# Reading a minibinder's interface with a PepSY domain-containing protein

The target is a PepSY domain-containing protein from Alphaproteobacteria.

Target sequence: MRFAPFLLAAVMATALPATSQAQQRPDEQNEARRDLRSGAVRPLRDIERRVLPTKQGMQYLGPEYDPAAMVYRLKFIRDGRVMFVDVDAKTGQILGESR

Starting binder: GAKLSVELTEREFDLLREFMGNFSFQVILYYDDEVKTVEDFKRYFRKIFEEKLHLFPLLGISKEKAYAFKEYYIAEYIP

The two are predicted to dock like this:
């Protein structure tokens, strides 16, 4: 599931489920299952073991996985701000960090 | 459809929906090999929710609102 940009909600009753909502995407869930079961990605807990110790003083919100990019996003909160670390799920390499 | 029993601001609703969707994905990322049924999925979803419950006050969302939204989310999206 990717962190989608803000989308305006539609005015009608159908706007709530169709707009900027992060709808469950069963095909992305199935892709994640396939990637995990095939060994195409490194185990999430291995990634967490390396990254979480570098984020002392922050609360860990948990992981996200983008199967199209094969990227884990680990999200944290500090002082009311959400921050994240993107990790290549195939290699475990840190790709970048956000604010 | 499922009925939400609390009033939420747009911010609260959007954050809670995002977290619940993330918890659904985390069931897969952490527990895929243990989930055989929808009831297994719900059990691990609730487990993750309880593990992360303490975070909601840090985001300005009461635990009561988080609990109400969790039940709404399960009923609506994990029937």
């Amino acid at each position: 599931m990717r962190f989608a940009p803000f989308l305006l909600a539609a005015v009608m009753a159908t706007a709530l489920p169709a707009t900027s909502q992060a709808q469950q995407r069963p095909d992305e869930q199935n892709e994640a299952r396939r990637d995990l079961r095939s060994g195409a990605v490194r185990p999430l807990r291995d990634i967490e073991r390396r990254v979480l110790p570098t984020k002392q003083g922050m609360q860990y919100l948990g992981p996200e996985y983008d199967p199209a990019a094969m990227v884990y996003r680990l999200k944290f909160i500090r002082d009311g701000r959400v921050m994240f670390v993107d990790v290549d799920a195939k290699t475990g390499q840190i790709l970048g960090e956000s604010r | 459809g499922a009925k939400l029993s609390v009033e939420l601001t747009e911010r609260e609703f959007d954050l809670l929906r995002e977290f619940m969707g993330n918890f659904s994905f985390q069931v897969i990322l952490y527990y895929d090999d243990e989930v055989k049924t929808v009831e297994d999925f719900k059990r691990y979803f609730r487990k993750i929710f309880e593990e992360k419950l303490h975070l909601f006050p840090l985001l300005g969302i009461s635990k009561e609102k988080a609990y109400a939204f969790k039940e709404y989310y399960i009923a609506e999206y994990i029937p």

Every structure and binding effect here is computed, not measured.

## The first helix and its neighbor

Q: Binder I28, on the first helix, rests against target Q29 and R33. What is the predicted consequence of I28Q for target engagement?

A: Much weaker engagement. Glutamine only grazes those residues, and the binder shifts. Isoleucine's compact, nonpolar shape probably suits the carbon-rich stems of their side chains.

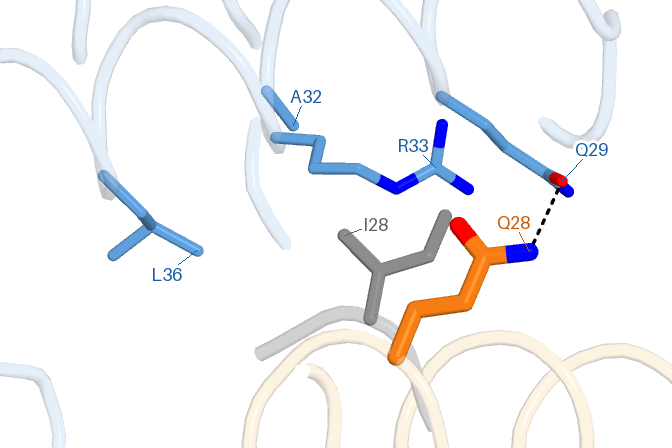
I28Q is shown near target Q29, A32, R33 and L36, with the old side chain gray, the new one orange and target residues blue. Here and below, any dashes link polar atoms that lie close in one sampled model; only those that persist from model to model count as bonds in the text.

Q: Binder Y31 just brushes target R45. Is Y31M deleterious to binding?

A: Yes, it is predicted to be. Methionine finds no lasting contact and the pose moves, so the ring may help position the helix.

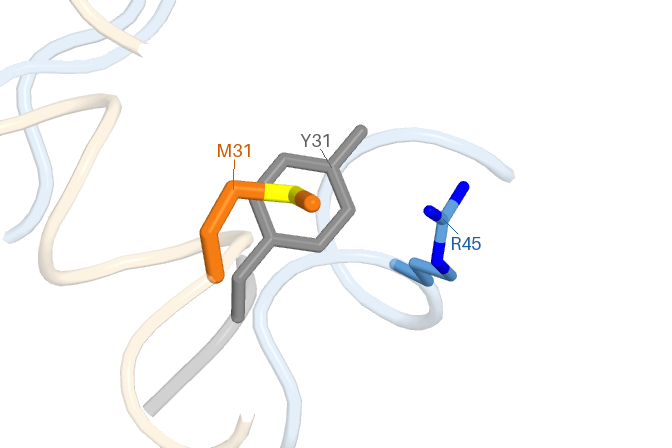
Y31M is shown beside target R45.

Q: Binder Q26 lies against target P63 and hydrogen-bonds to its backbone. Up, down or flat: predicted binding after Q26M?

A: Flat, so the starting design stays. Methionine loses the bond but covers target G62 as well as P63, which may compensate.

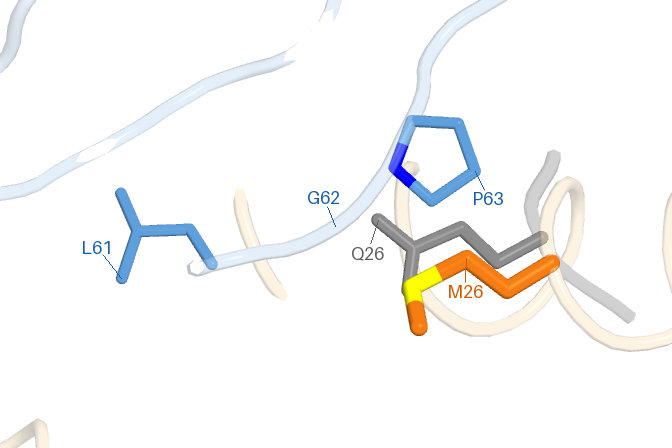
Q26M is shown with target L61, G62 and P63.

Q: Binder N22 touches and hydrogen-bonds to target E64. Does N22T undermine what the design already does well?

A: No, predicted binding improves, and N22T is carried forward. Threonine hydrogen-bonds to both target E64 and K75, a bridge that plausibly explains the gain. As the pose adjusts, binder F19 reaches target I77 and binder L59 reaches target R81.

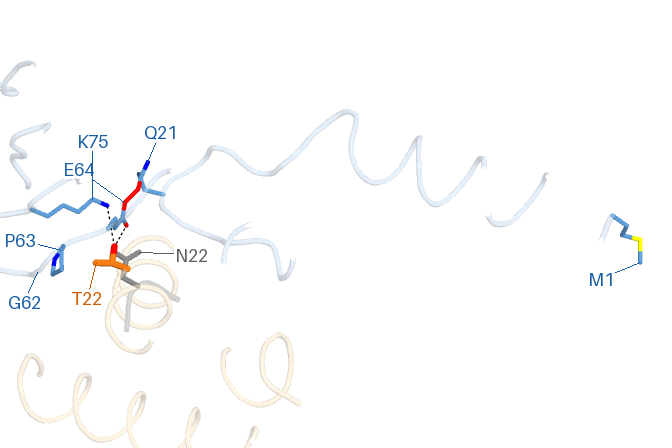
N22T is shown with target residues including E64 and K75.

Q: On the second helix, binder H54 skims target Q59. Would H54N make the best design so far worse or better at binding?

A: Far worse, by prediction. Asparagine holds no contact, the binder moves, and the packing just gained at target I77 and R81 disappears. Histidine may help seat this helix.

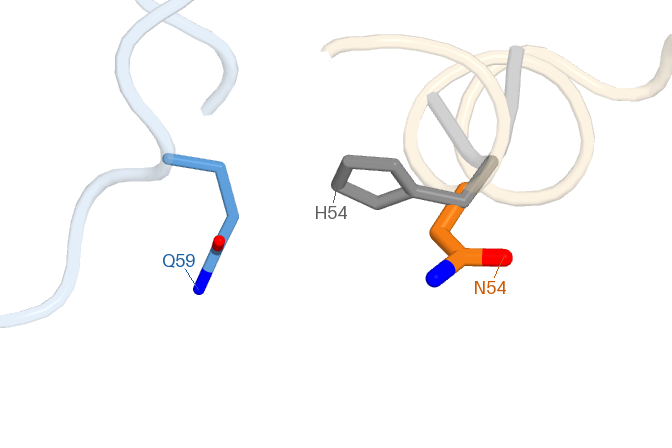
H54N is shown beside target Q59.

## The center and its margins

Q: Binder Y77, on the third helix, leans on target Q23. Claim: Y77M improves on the best design so far. Agree or disagree?

A: Disagree; predicted binding is about equal, and tyrosine stays. Methionine gives up the contact, suggesting that it contributes little.

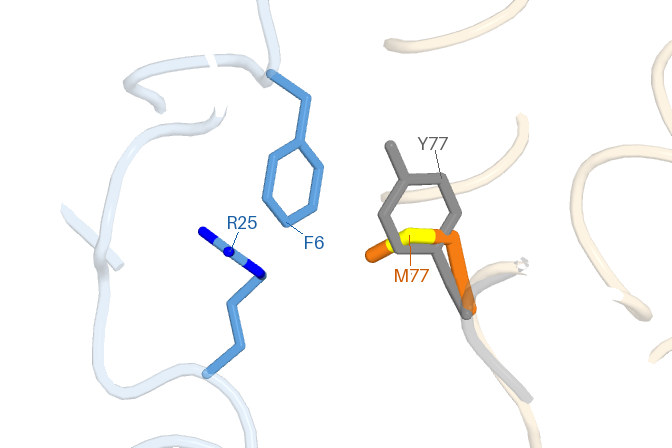
Y77M is shown near target F6 and R25, with the old binder laid onto the new pose.

Q: Back on the first helix, binder L29 nestles among target L36, L44, P63, E64 and Y65. What should L29E do to engagement?

A: It is predicted to weaken it greatly. No reliable pose emerges, so the new contacts are unknown. Burying a negative charge in a largely nonpolar pocket beside target E64 is probably costly.

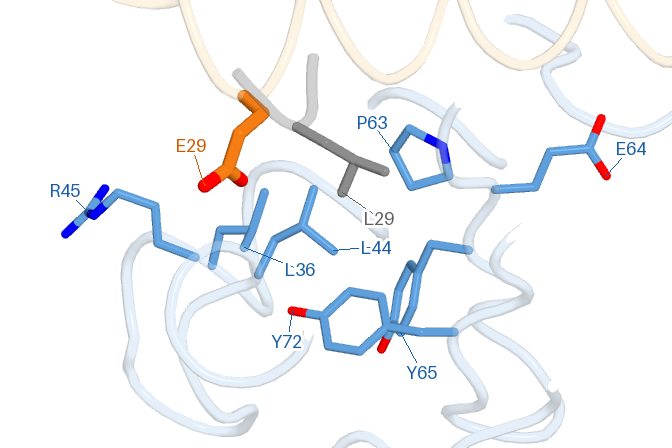
L29E is shown with target residues including L36, L44, P63, E64 and Y65.

Q: Binder D14, early in the first helix, has no stable contact with the target. Is D14V deleterious?

A: Yes, modelled binding weakens. Valine makes no stable contact either, so the contacts do not explain this result.

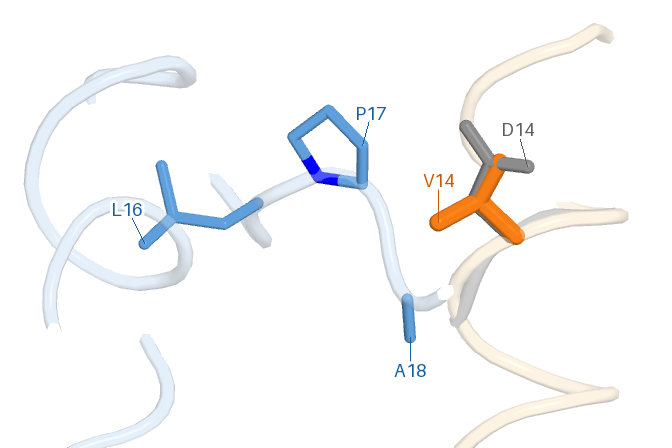
D14V is shown near target L16, P17 and A18, with the old binder overlaid on the new pose.

Q: Binder F25 sits against target Q24, A32 and Y65. Is predicted binding up, down or flat after F25V?

A: Down. Valine only glances off target R25 and Y65, and is probably too short to fill the ring's space.

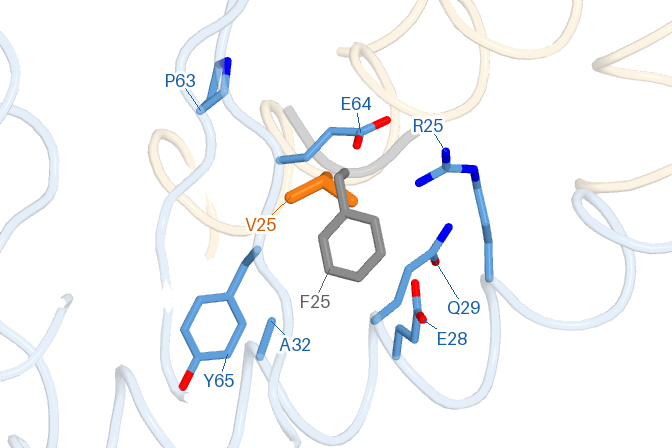
F25V is shown with target residues including R25, A32 and Y65.

Q: Binder E18 forms a salt bridge with target K75. Does E18Y undermine the best design so far?

A: Yes, predicted binding falls. Tyrosine touches target A10 and hydrogen-bonds to E64 and K75, but the pose shifts and binder T22 loses its bond to target E64. The new bonds apparently cannot repay that loss and the missing charge pair.

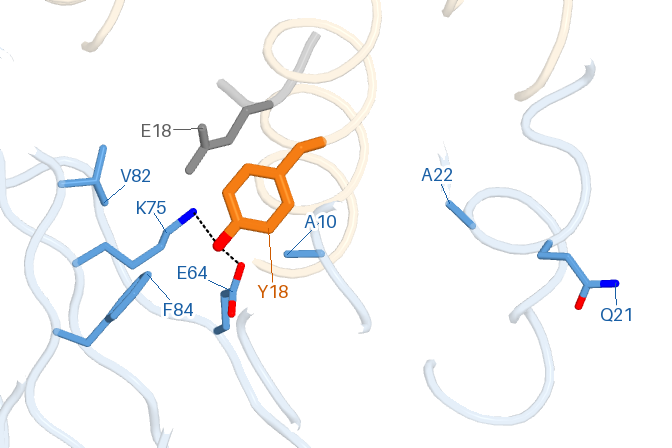
E18Y is shown with target residues including A10, E64 and K75.

Q: Binder I28 still meets target Q29 and R33. Hypothetically, would I28F make binding worse or better?

A: Much worse, in the prediction. The ring contacts target R33 and L36, but the binder moves, parting its Q26 from target G62 and its L29 from target Y65. Shape seems to matter here alongside nonpolar character.

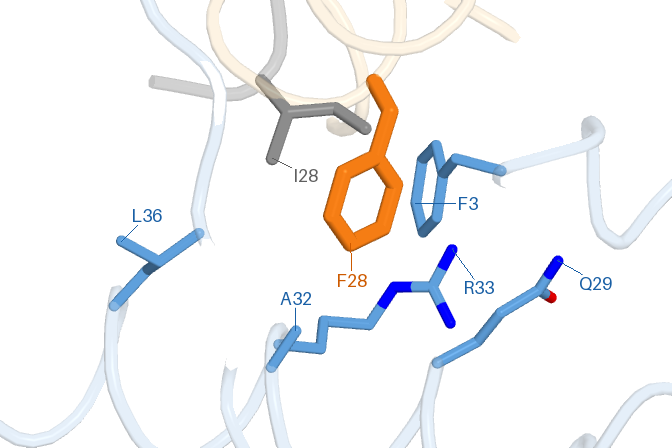
I28F is shown with target F3, Q29, A32, R33 and L36.

Q: Return to binder F25, against target Q24, A32 and Y65. Claim: the F25H candidate binds better than the best design so far. Agree or disagree?

A: Agree; it is predicted to bind better, and F25H joins N22T. Histidine touches target Q24 and E64 and hydrogen-bonds to the Y65 backbone, while binder Q26 regains its bond to the target P63 backbone. The likely advantage is a flat ring that also offers polar atoms.

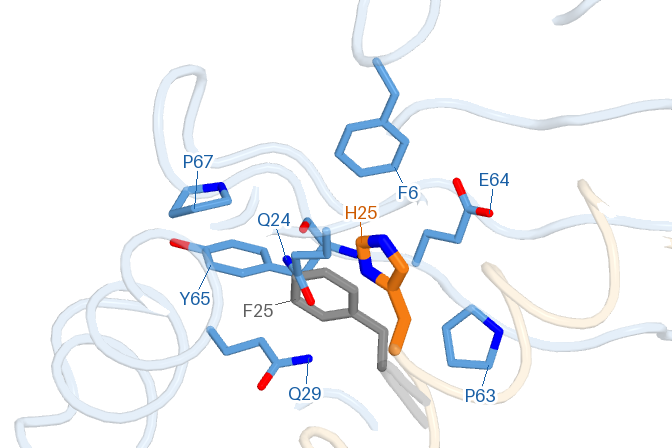
F25H is shown with target residues including Q24, P63, E64 and Y65.

Q: Binder R17 now makes only faint contact with target Q21. What consequence would you predict for R17L?

A: Probably no change in engagement, so arginine stays. Leucine merely brushes target Q21 and A22, suggesting a peripheral position. Binder Q26 loses its bond to target P63 without evident cost.

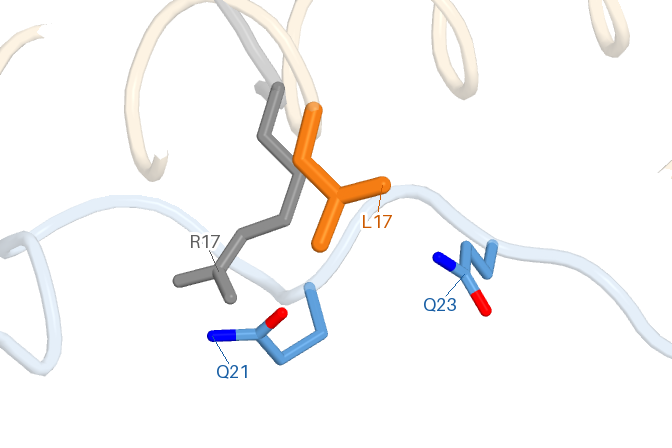
R17L is shown near target Q21 and Q23.

## Around target L61

Q: Binder F19, on the first helix, covers target L61, I77 and V82. Is F19V deleterious to binding?

A: No, it is predicted to be advantageous, and is kept. Valine retains only target L61, but binder R11 gains a hydrogen bond to the target G80 backbone and binder T22 settles against target K75. Other contacts are lost, so the cause is uncertain; a smaller side chain may let its neighbors fit better.

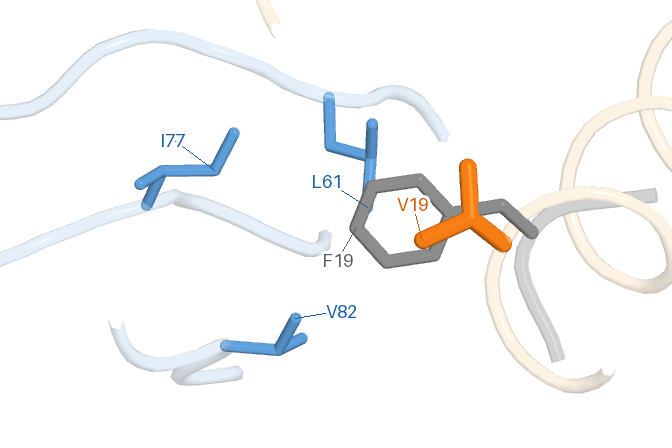
F19V is shown with target L61, I77 and V82.

Q: Binder K52, on the second helix, touches target L61 and hydrogen-bonds to its backbone. Up, down or flat after K52I?

A: Computed binding is flat, and lysine remains. Isoleucine scarcely reaches target Y60 and L61, and binder F23 and L55 also let go of L61. These contacts appear dispensable in this candidate.

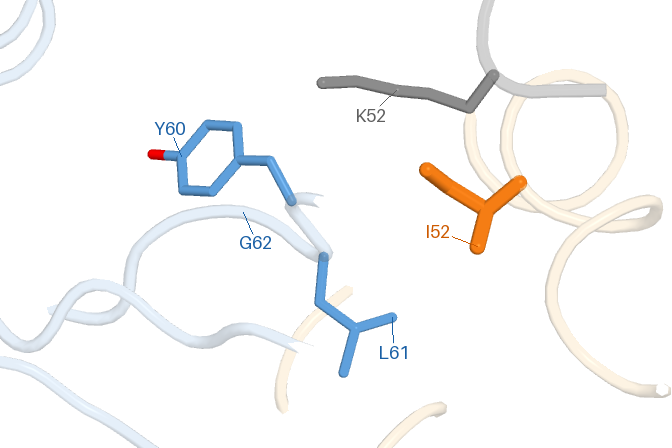
K52I is shown with target Y60, L61 and G62.

## Nonpolar contacts with the target's helices and strands

Q: Binder I28 remains against target Q29 and R33. Does I28D undermine what the best design so far does well?

A: Yes, modelled binding is weaker. Aspartate hardly reaches either residue, forms no salt bridge with target R33, and the pose changes. Again, fitted nonpolar packing seems to be what counts.

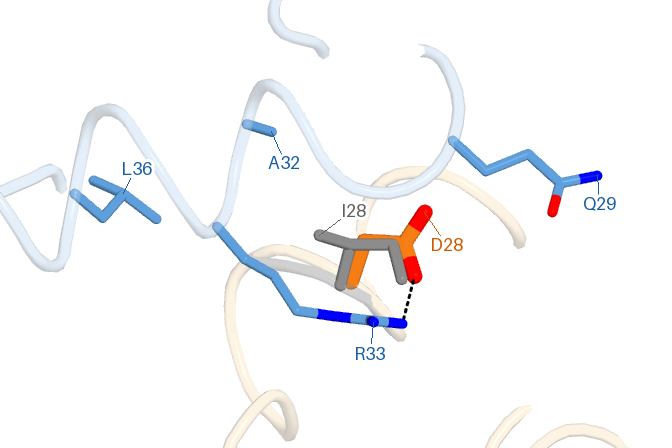
I28D is shown with target Q29, A32, R33 and L36.

Q: Binder L29 occupies the pocket of target L36, L44, P63, E64 and Y65. Would L29I make binding worse or better?

A: Neither, by prediction, so leucine stays. Isoleucine keeps target P63, E64 and Y65 while losing L36 and L44. A nonpolar side chain of the same size apparently suffices.

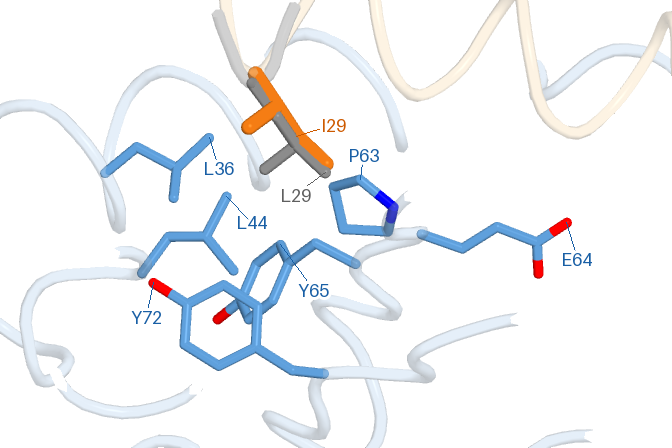
L29I is shown with target L36, L44, P63, E64, Y65 and Y72.

Q: Take binder L29 in that same pocket. Claim: L29F makes a better binder. Agree or disagree?

A: Disagree; it is expected to bind far worse. Phenylalanine keeps leucine's partners and adds target Y72, but binder Q26 loses target G62. The ring may overcrowd the pocket: touching more need not mean fitting better.

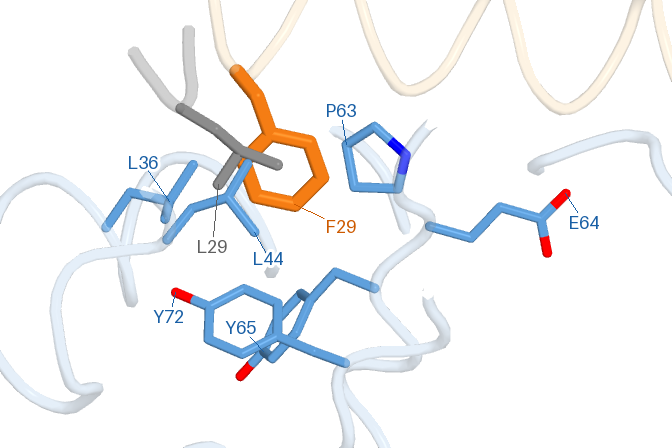
L29F is shown with target L36, L44, P63, E64, Y65 and Y72.

Q: Binder L59, on the second helix, presses against target I77 and R81. What do you predict for engagement after L59K?

A: Probably much weaker engagement. Lysine finds no steady partner and the binder shifts, losing contacts that include its E18 salt bridge to target K75. A positive charge likely suits neither the target's nonpolar I77 nor its positive R81.

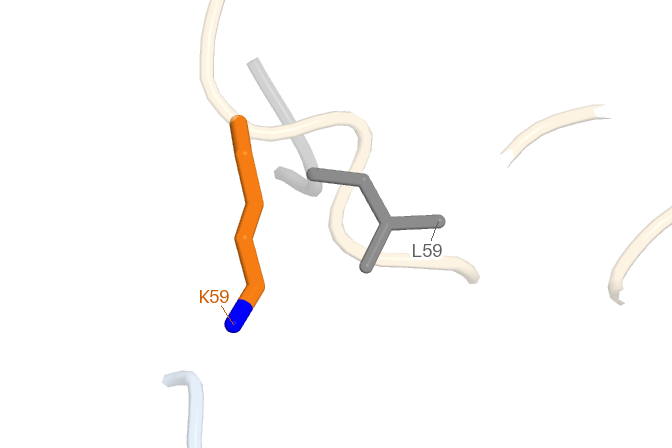
L59K is shown with the old binder laid onto the new pose and no target residue close enough to draw.

## The whole interface

The best design overall is N22T+F25H+F19V, predicted to bind far better than the start, with a confidently modelled interface.

Final sequence: GAKLSVELTEREFDLLREVMGTFSHQVILYYDDEVKTVEDFKRYFRKIFEEKLHLFPLLGISKEKAYAFKEYYIAEYIP

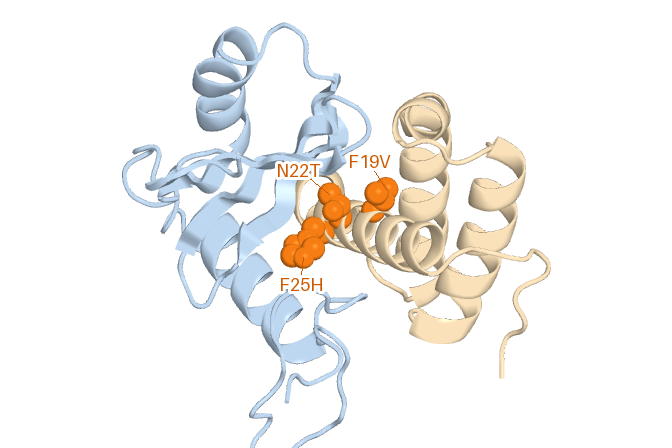
The final complex is shown with the target pale blue, the binder pale orange and side chains that differ from the start as orange spheres.

What does this target want? The predictions favor a first helix with closely fitted nonpolar side chains: isoleucine at binder position 28, leucine or isoleucine at 29, and valine over phenylalanine at 19. Beside these they favor well-placed polar groups: glutamate at 18 for target K75, threonine at 22 to bridge target E64 and K75, and histidine at 25 for the target Y65 backbone. On the second helix, they favor leucine at 59 against target I77 and R81.

They argue against negative charge or bulky rings at binder positions 28 and 29, glutamine at 28, valine at 25, tyrosine at 18 and lysine at 59. They also favor keeping binder D14, Y31 and H54, despite little or no direct contact. Binder positions 17, 26, 52 and 77 each tolerate the one mutation tried there, with no predicted gain.